# Side-chain swaps in an antibody against a Streptomyces phosphopantetheine-binding protein

The antibody Fv described here covers an acidic surface of helices and loops, broken by small hydrophobic patches. The target is a phosphopantetheine-binding protein from an unclassified Streptomyces, possibly a single domain of it. All structures and outcomes here are computed predictions, and none is a laboratory measurement.

Target sequence: MSEPATNTAAHASAPLTRETLLTDIAEVLDEDPGNIGWDDDLLDVGLDSIRLMHLTVRWRAAGVDIALLDLATETTPGAWWDLIQAADGHRQEATTPPTP

Starting Fv: VH: DVQLQESGPSLVKPSQTLSLTCSVTGDSIRSSRWSWIRKFPGNRLEYMGYVSRRGNTFYNPSLKSRISITRDTSKNQYYLDLNSVTTEDTATYYCANYSGKYWGQGTLVTVSA VL: DIVLTQSPATLSVTPGNSVSLSCRASQSVSLMLHWYQQKSHESPRLLIKFARLLESGIPSRFSGSGSGTDFTLSINSVETEDFGMYFCQQRAQLPLTFGGGTKLEIK

The predicted pose of the binder on its target:
Amino acid sequence: MSEPATNTAAHASAPLTRETLLTDIAEVLDEDPGNIGWDDDLLDVGLDSIRLMHLTVRWRAAGVDIALLDLATETTPGAWWDLIQAADGHRQEATTPPTP
Amino acid sequence: DVQLQESGPSLVKPSQTLSLTCSVTGDSIRSSRWSWIRKFPGNRLEYMGYVSRRGNTFYNPSLKSRISITRDTSKNQYYLDLNSVTTEDTATYYCANYSGKYWGQGTLVTVSA
Amino acid sequence: DIVLTQSPATLSVTPGNSVSLSCRASQSVSLMLHWYQQKSHESPRLLIKFARLLESGIPSRFSGSGSGTDFTLSINSVETEDFGMYFCQQRAQLPLTFGGGTKLEIK
């Protein structure tokens, strides 16, 4: 059985989807993804600083570079998705030179 | 489809309490943080505060202890009370969800003797 | 409080031309900046989230850029419906604060 490969380039280009975002959140909160609404305040579902730190570490390892403090300021899945999209566009622009 | 609507008096005398209601339809008030924001003559916007799903509040320090934001989940409404108003509190008052996606139409409150 | 300074205060433009509006923060707000449009007698309308993300239903001629302290709202090929006030809002620290606004008017 081959061991899993770590690929830094695939990290940077592997997008987090809306569905995997909710799945990651639900896992950290010990909750079903279907019980987490896009506009739910996650503080009311059980989010705390420890669980938030686990998510930021997981997402950083997956190539999503979002500051913990930015996530802590806006605590809904919808806001987090938007922040990830805004940050990912910035990183994408920095990594790809144009080709003819 | 979420809609917010402010209601309350349009004229308040100095030293009285300004009391406004925001009625929310299309979503439960328990699902978000809900804000009050005001716009002064001359186009200056001021964030006044919020009430959270759990009933926790934040108040802009500029308003000190004059402000109170409460809610009634059975009526799907939240409220602004601003004590001891002066003419400097004349503004258009908006309710909005915390993200800024949904706003009420705004209600002008004039503080005048 | 974080102070947001918008410039210019008034911007006159002929429809069809492109414009850029500036918002500068007194300290870094990372990406935590929204842009709003407010037309006369209307409530604010969210245009741009987190400096760069276009809100659903907003025309693609609107775009945002920047991070930290220096932010720009761009309108490519201004239409007559775009005239009105534009406000930036920081969301990095409570209380949330707004810029003083830029009035976009017909030249």

H: and L: mark heavy- and light-chain residues, numbered sequentially along each chain, and unprefixed residues belong to the target. Each candidate is built on and compared with the reference, the best design so far.

## Lysine in place of L:Arg91

Predicted binding is greatly reduced. The CDR-L3 arginine forms a salt bridge with Glu74, whereas the lysine variant cannot be placed with confidence. Lysine keeps the charge, so arginine's reach or broad hydrogen-bonding group probably matters.

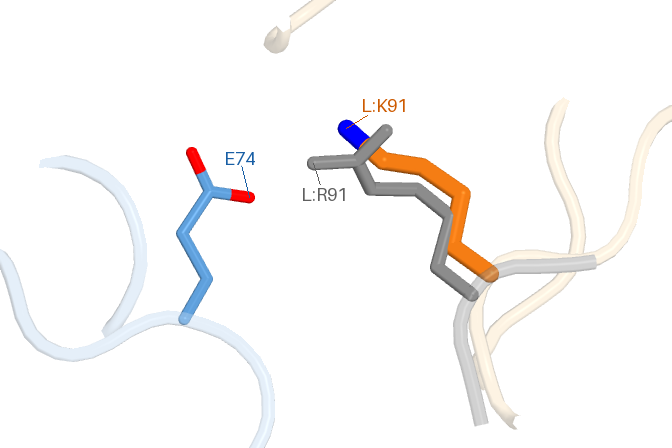
Lysine in place of L:Arg91 near Glu74, with the old side chain gray, the new one orange and target residues blue. Dashes in these pictures mark polar contacts in a single prediction; the discussion ignores those that don't recur across predictions.

## Glycine in place of H:Arg54, alanine in place of L:Met32

The pair is computed to be very unfavorable. In the reference, H:Arg54 in CDR-H2 makes a salt bridge with Asp44, and L:Met32 in CDR-L1 rests against Asp70, Glu74 and Leu83. Trimming both leaves no reliable binding orientation, and their effects cannot be separated.

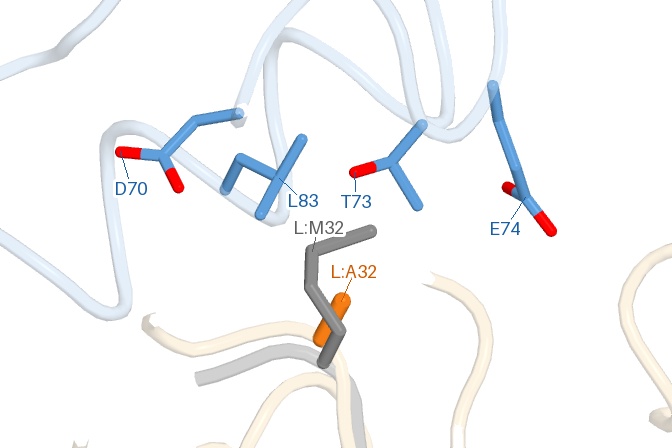
Alanine in place of L:Met32, with Asp70, Thr73, Glu74 and Leu83.

## Phenylalanine in place of L:Leu53

This swap is expected to hurt badly. The CDR-L2 leucine lies against the helix at Asp82 and Gln85, and the variant has no dependable docked position. A rigid ring may fit this polar spot poorly.

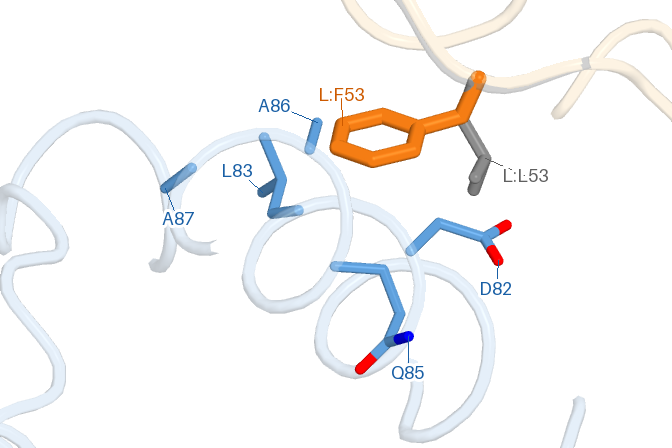
Phenylalanine in place of L:Leu53, overlaid on the reference pose near Asp82 and Gln85.

## Asparagine in place of H:Arg54

Predicted binding is improved, and this candidate becomes the reference. Asparagine stays against Asp44, exchanging the salt bridge for a hydrogen bond, while neighboring H:Arg53 also loses its bridge to Asp44. A compact neutral donor may suit this carboxylate better than a second long arginine.

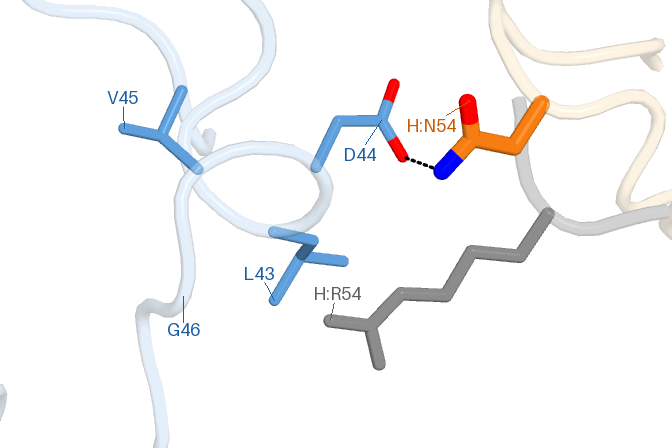
Asparagine in place of H:Arg54, with Asp44 and Val45.

## Leucine in place of L:Met32

Predicted binding is essentially unchanged, so the swap is not adopted here. Leucine keeps methionine's contacts with Asp70 and Leu83 but gives up Glu74. Either medium-sized hydrophobic side chain appears able to cover this patch.

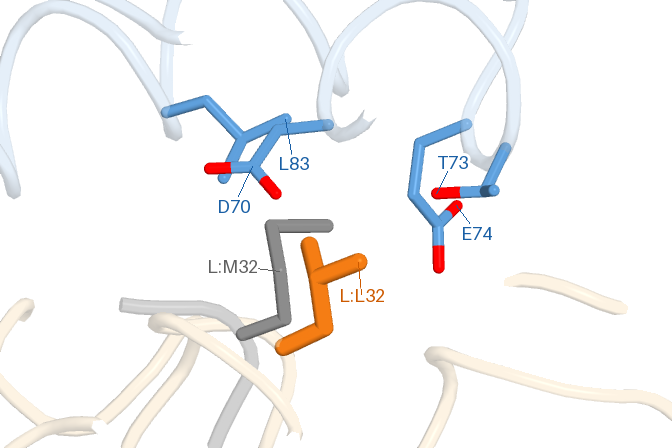
Leucine in place of L:Met32, with Asp70, Thr73, Glu74 and Leu83.

## Glycine in place of L:Phe50, tyrosine in place of L:Leu54

These CDR-L2 swaps are computed to be strongly unfavorable, and the complex becomes uncertain. L:Phe50 spans Glu74, Ala79, Asp82 and Leu83, while L:Leu54 has no consistent target contact. Losing the ring is the likelier cause, though neither swap is tested alone.

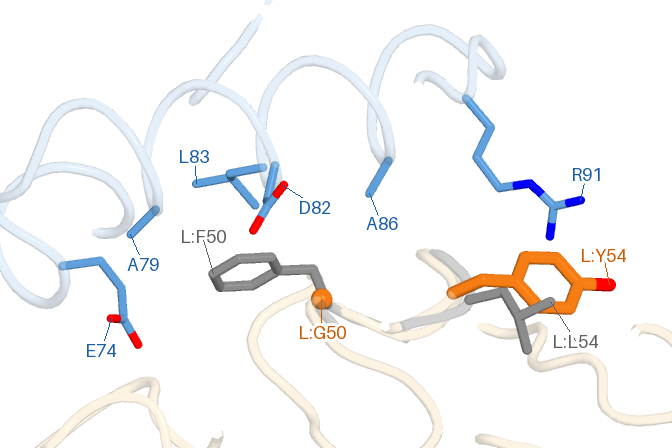
Glycine in place of L:Phe50 and tyrosine in place of L:Leu54, overlaid on the reference pose near Glu74, Ala79, Asp82 and Leu83.

## Lysine in place of L:Arg91, alongside H:Asn54

On the updated reference, this swap again sharply reduces predicted binding. Arginine's salt bridge to Glu74 gives way to an unresolved binding mode, reinforcing the inference that charge alone is insufficient here.

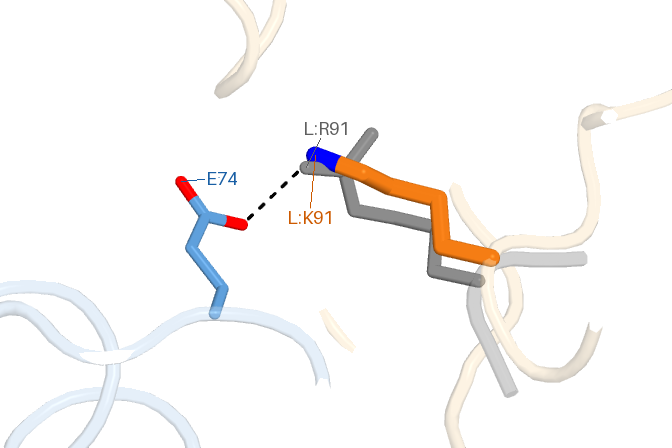
Lysine in place of L:Arg91 near Glu74.

## Asparagine in place of H:Ser52, leucine in place of L:Met32

The combination is expected to help, and both swaps enter the reference. In CDR-H2, serine's faint contact with Asp41 becomes an equally faint one between asparagine and Asp44. Leucine retains Asp70 and Leu83 and trades Glu74 for Thr73. H:Asp27 also comes near the like-charged Asp39.

Leucine alone made no predicted difference, which points to the asparagine or to the pairing. The contacts do not clearly explain the gain.

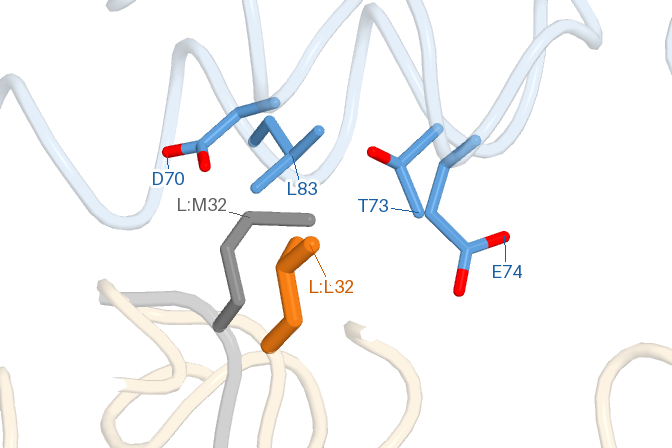
Leucine in place of L:Met32, with Asp70, Thr73, Glu74 and Leu83.

## Isoleucine in place of H:Ser31, tyrosine in place of L:Ala92

Predicted binding is much reduced. The light touch at H:31 in CDR-H1 shifts from Asp40 to Asp39, and the CDR-L3 tyrosine leans on Leu69 where alanine only grazed Thr73. H:Ser32 gains Asp41 and H:Asp27 leaves Asp39, but L:Leu32 loses Thr73. The added bulk may disturb the fit, though neither swap can be singled out.

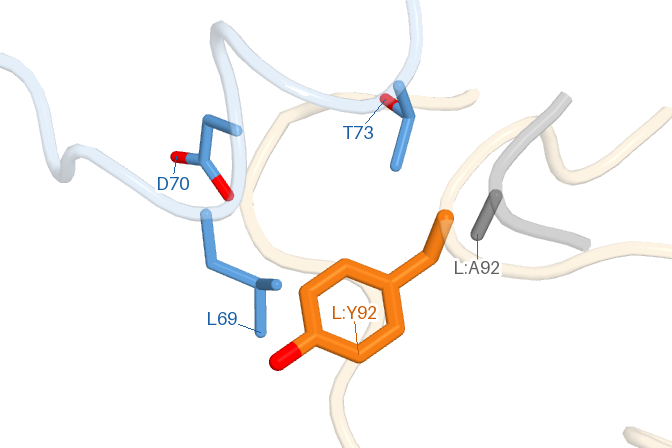
Tyrosine in place of L:Ala92, with Leu69, Asp70 and Thr73.

## Valine in place of H:Tyr98

This swap is expected to hurt substantially. The CDR-H3 tyrosine only brushes Glu74, and valine makes no lasting target contact. So small a loss hardly explains the outcome; the tyrosine may also support the surrounding loops.

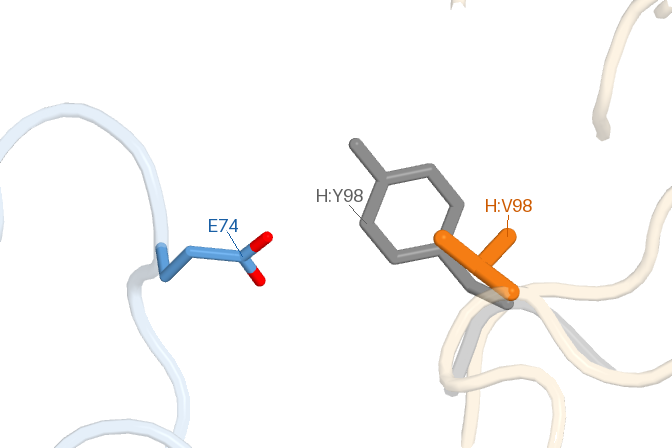
Valine in place of H:Tyr98 near Glu74.

## Asparagine in place of H:Arg33

The computed effect is very unfavorable. In the current reference this CDR-H1 arginine forms a salt bridge with Asp41, while the variant settles into no trustworthy arrangement. Asparagine probably lacks the length and charge needed.

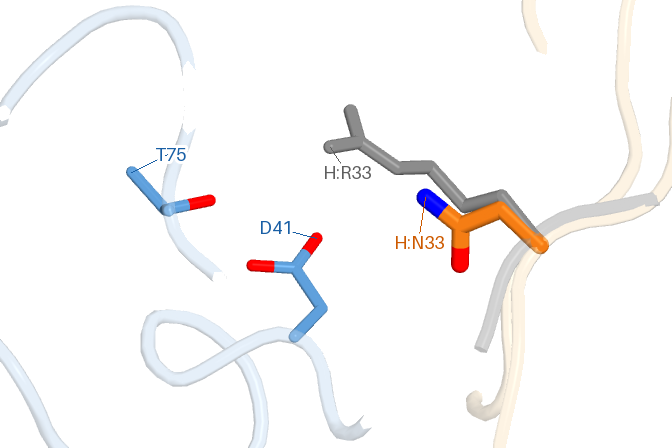
Asparagine in place of H:Arg33, overlaid on the reference pose near Asp41 and Thr75.

## Isoleucine in place of L:Val29, threonine in place of L:Arg52

Predicted binding is reduced. Neither valine nor isoleucine at L:29 in CDR-L1 steadily meets the target. In CDR-L2, arginine lies against His90, whereas threonine only skims Ala86 and His90. That loosened contact is a plausible cause, although an indirect effect of isoleucine remains possible.

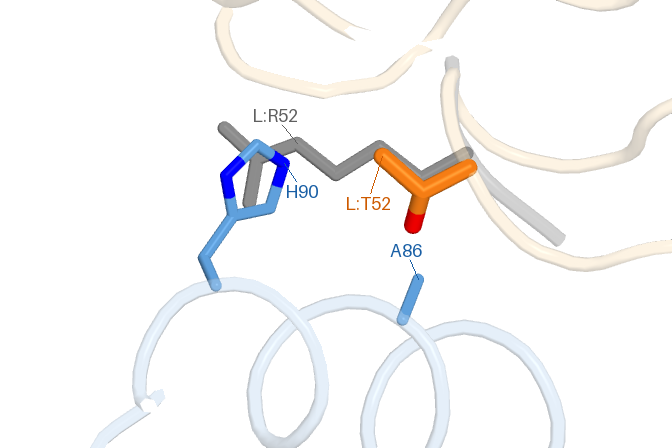
Threonine in place of L:Arg52, with Ala86 and His90.

## Asparagine in place of H:Ser32

Predicted binding stays about the same, and the reference stands. Serine sits against Asp39, which asparagine meets only lightly, while L:Leu31 gains contact with Ala86. This CDR-H1 position seems to tolerate either small, neutral polar residue.

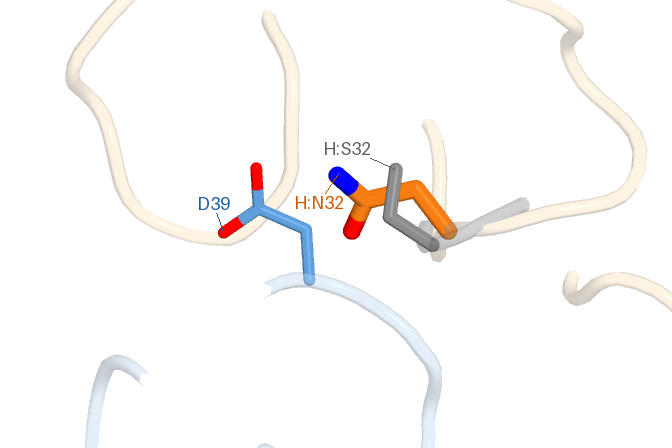
Asparagine in place of H:Ser32 near Asp39.

## Glutamate in place of H:Ser32, alanine in place of L:Arg52

Together these are expected to hurt severely. Glutamate keeps the Asp39 contact but brings negative charge to an acidic loop, and alanine loses His90. Either could be responsible. Elsewhere H:Asn52 gains a hydrogen bond to Asp44, L:Leu53 reaches Ala86 and H:Asp27 leaves Asp39, evidently without compensating.

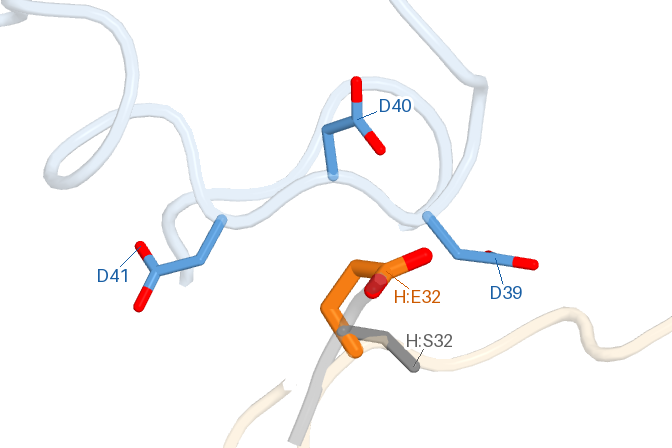
Glutamate in place of H:Ser32, with Asp39, Asp40 and Asp41.

## Serine in place of H:Arg33, tryptophan in place of H:Tyr98

Predicted binding is heavily reduced. Serine loses the Asp41 salt bridge and has no stable contact, although tryptophan upgrades tyrosine's slight touch on Glu74 to a hydrogen bond and H:Arg53 settles against Asp40. The result fits a need for H:Arg33, but tryptophan's own effect is unknown.

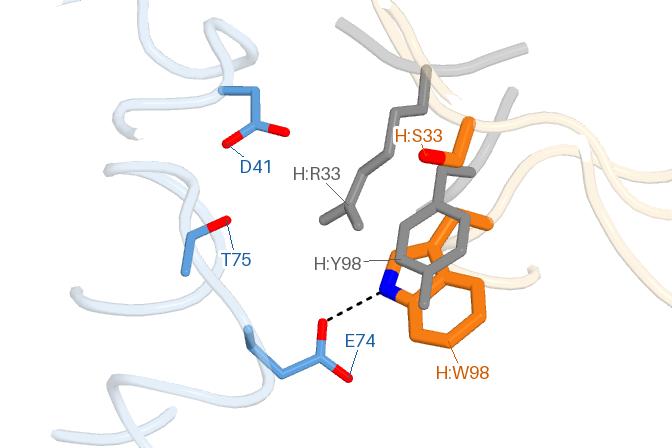
Serine in place of H:Arg33 and tryptophan in place of H:Tyr98, with Asp41, Glu74 and Thr75.

## Lysine in place of H:Arg53, leucine in place of H:Tyr98

This pair is computed to be highly unfavorable. H:Arg53 bridges to Asp40 and rests on Asp44, while lysine only just reaches them. Leucine loses tyrosine's slight Glu74 contact. Given the valine result, removing the tyrosine could be enough to explain the drop.

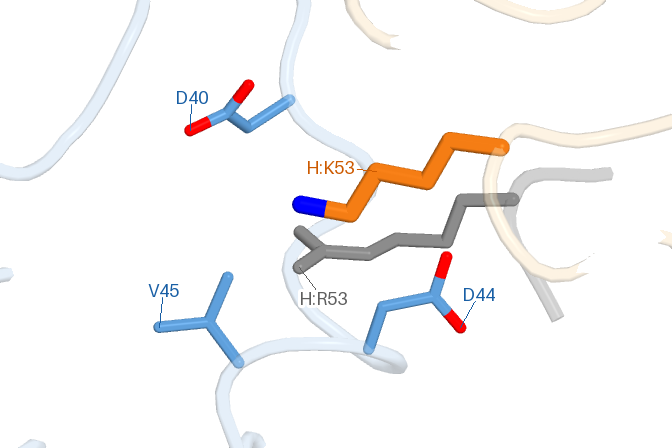
Lysine in place of H:Arg53, with Asp40, Asp44 and Val45.

## Histidine in place of H:Arg53

Predicted binding is roughly unchanged, and arginine stays. Histidine gives up the Asp40 salt bridge but remains against Asp44 and hydrogen-bonds to it, while H:Asn54 loses its own bond there. The Asp40 bridge therefore appears replaceable.

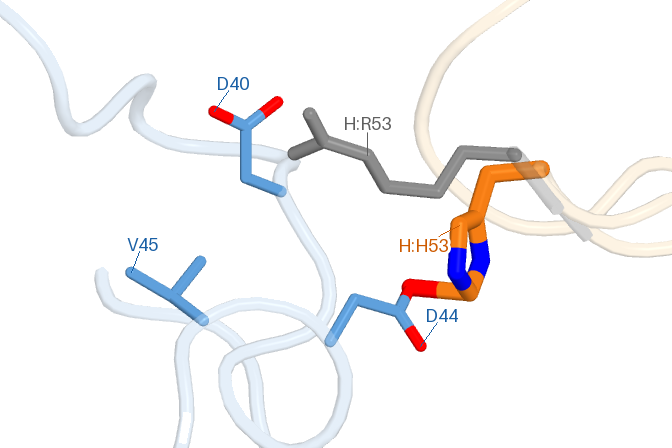
Histidine in place of H:Arg53, with Asp40, Asp44 and Val45.

## The resulting design

The best design carries H:Asn52, H:Asn54 and L:Leu32. Its predicted binding is greatly improved over the start, with moderate confidence in the modelled interface.

Final Fv: VH: DVQLQESGPSLVKPSQTLSLTCSVTGDSIRSSRWSWIRKFPGNRLEYMGYVNRNGNTFYNPSLKSRISITRDTSKNQYYLDLNSVTTEDTATYYCANYSGKYWGQGTLVTVSA VL: DIVLTQSPATLSVTPGNSVSLSCRASQSVSLLLHWYQQKSHESPRLLIKFARLLESGIPSRFSGSGSGTDFTLSINSVETEDFGMYFCQQRAQLPLTFGGGTKLEIK

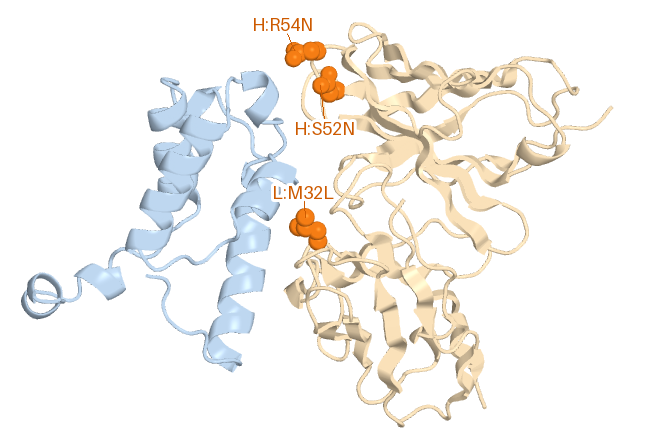
The final complex, with the target pale blue, the binder pale orange and side chains that differ from the start as orange spheres.

## What this target wants from a binder

The predictions favor arginine at H:33 for Asp41 and at L:91 for Glu74, where even lysine falls short. Around Asp44 they favor asparagine at H:54, with arginine or histidine at H:53. Asparagine at H:52 is supported only together with L:Leu32.

Along the helices, they favor leucine or methionine at L:32 over Leu83, and leucine rather than phenylalanine at L:53. Paired swaps also suggest keeping the ring of L:Phe50 and the long side chain of L:Arg52 against His90. The L:Lys49 salt bridge to Asp82 and the L:Ser30 hydrogen bond to Asp70 appear in both the starting and final models but are untested.

The predictions argue against shortening H:Arg33 or replacing H:Tyr98 with an aliphatic residue, despite its slight contact. More tentatively, they discourage an acidic side chain at H:32 and added bulk at H:31 and L:92 together.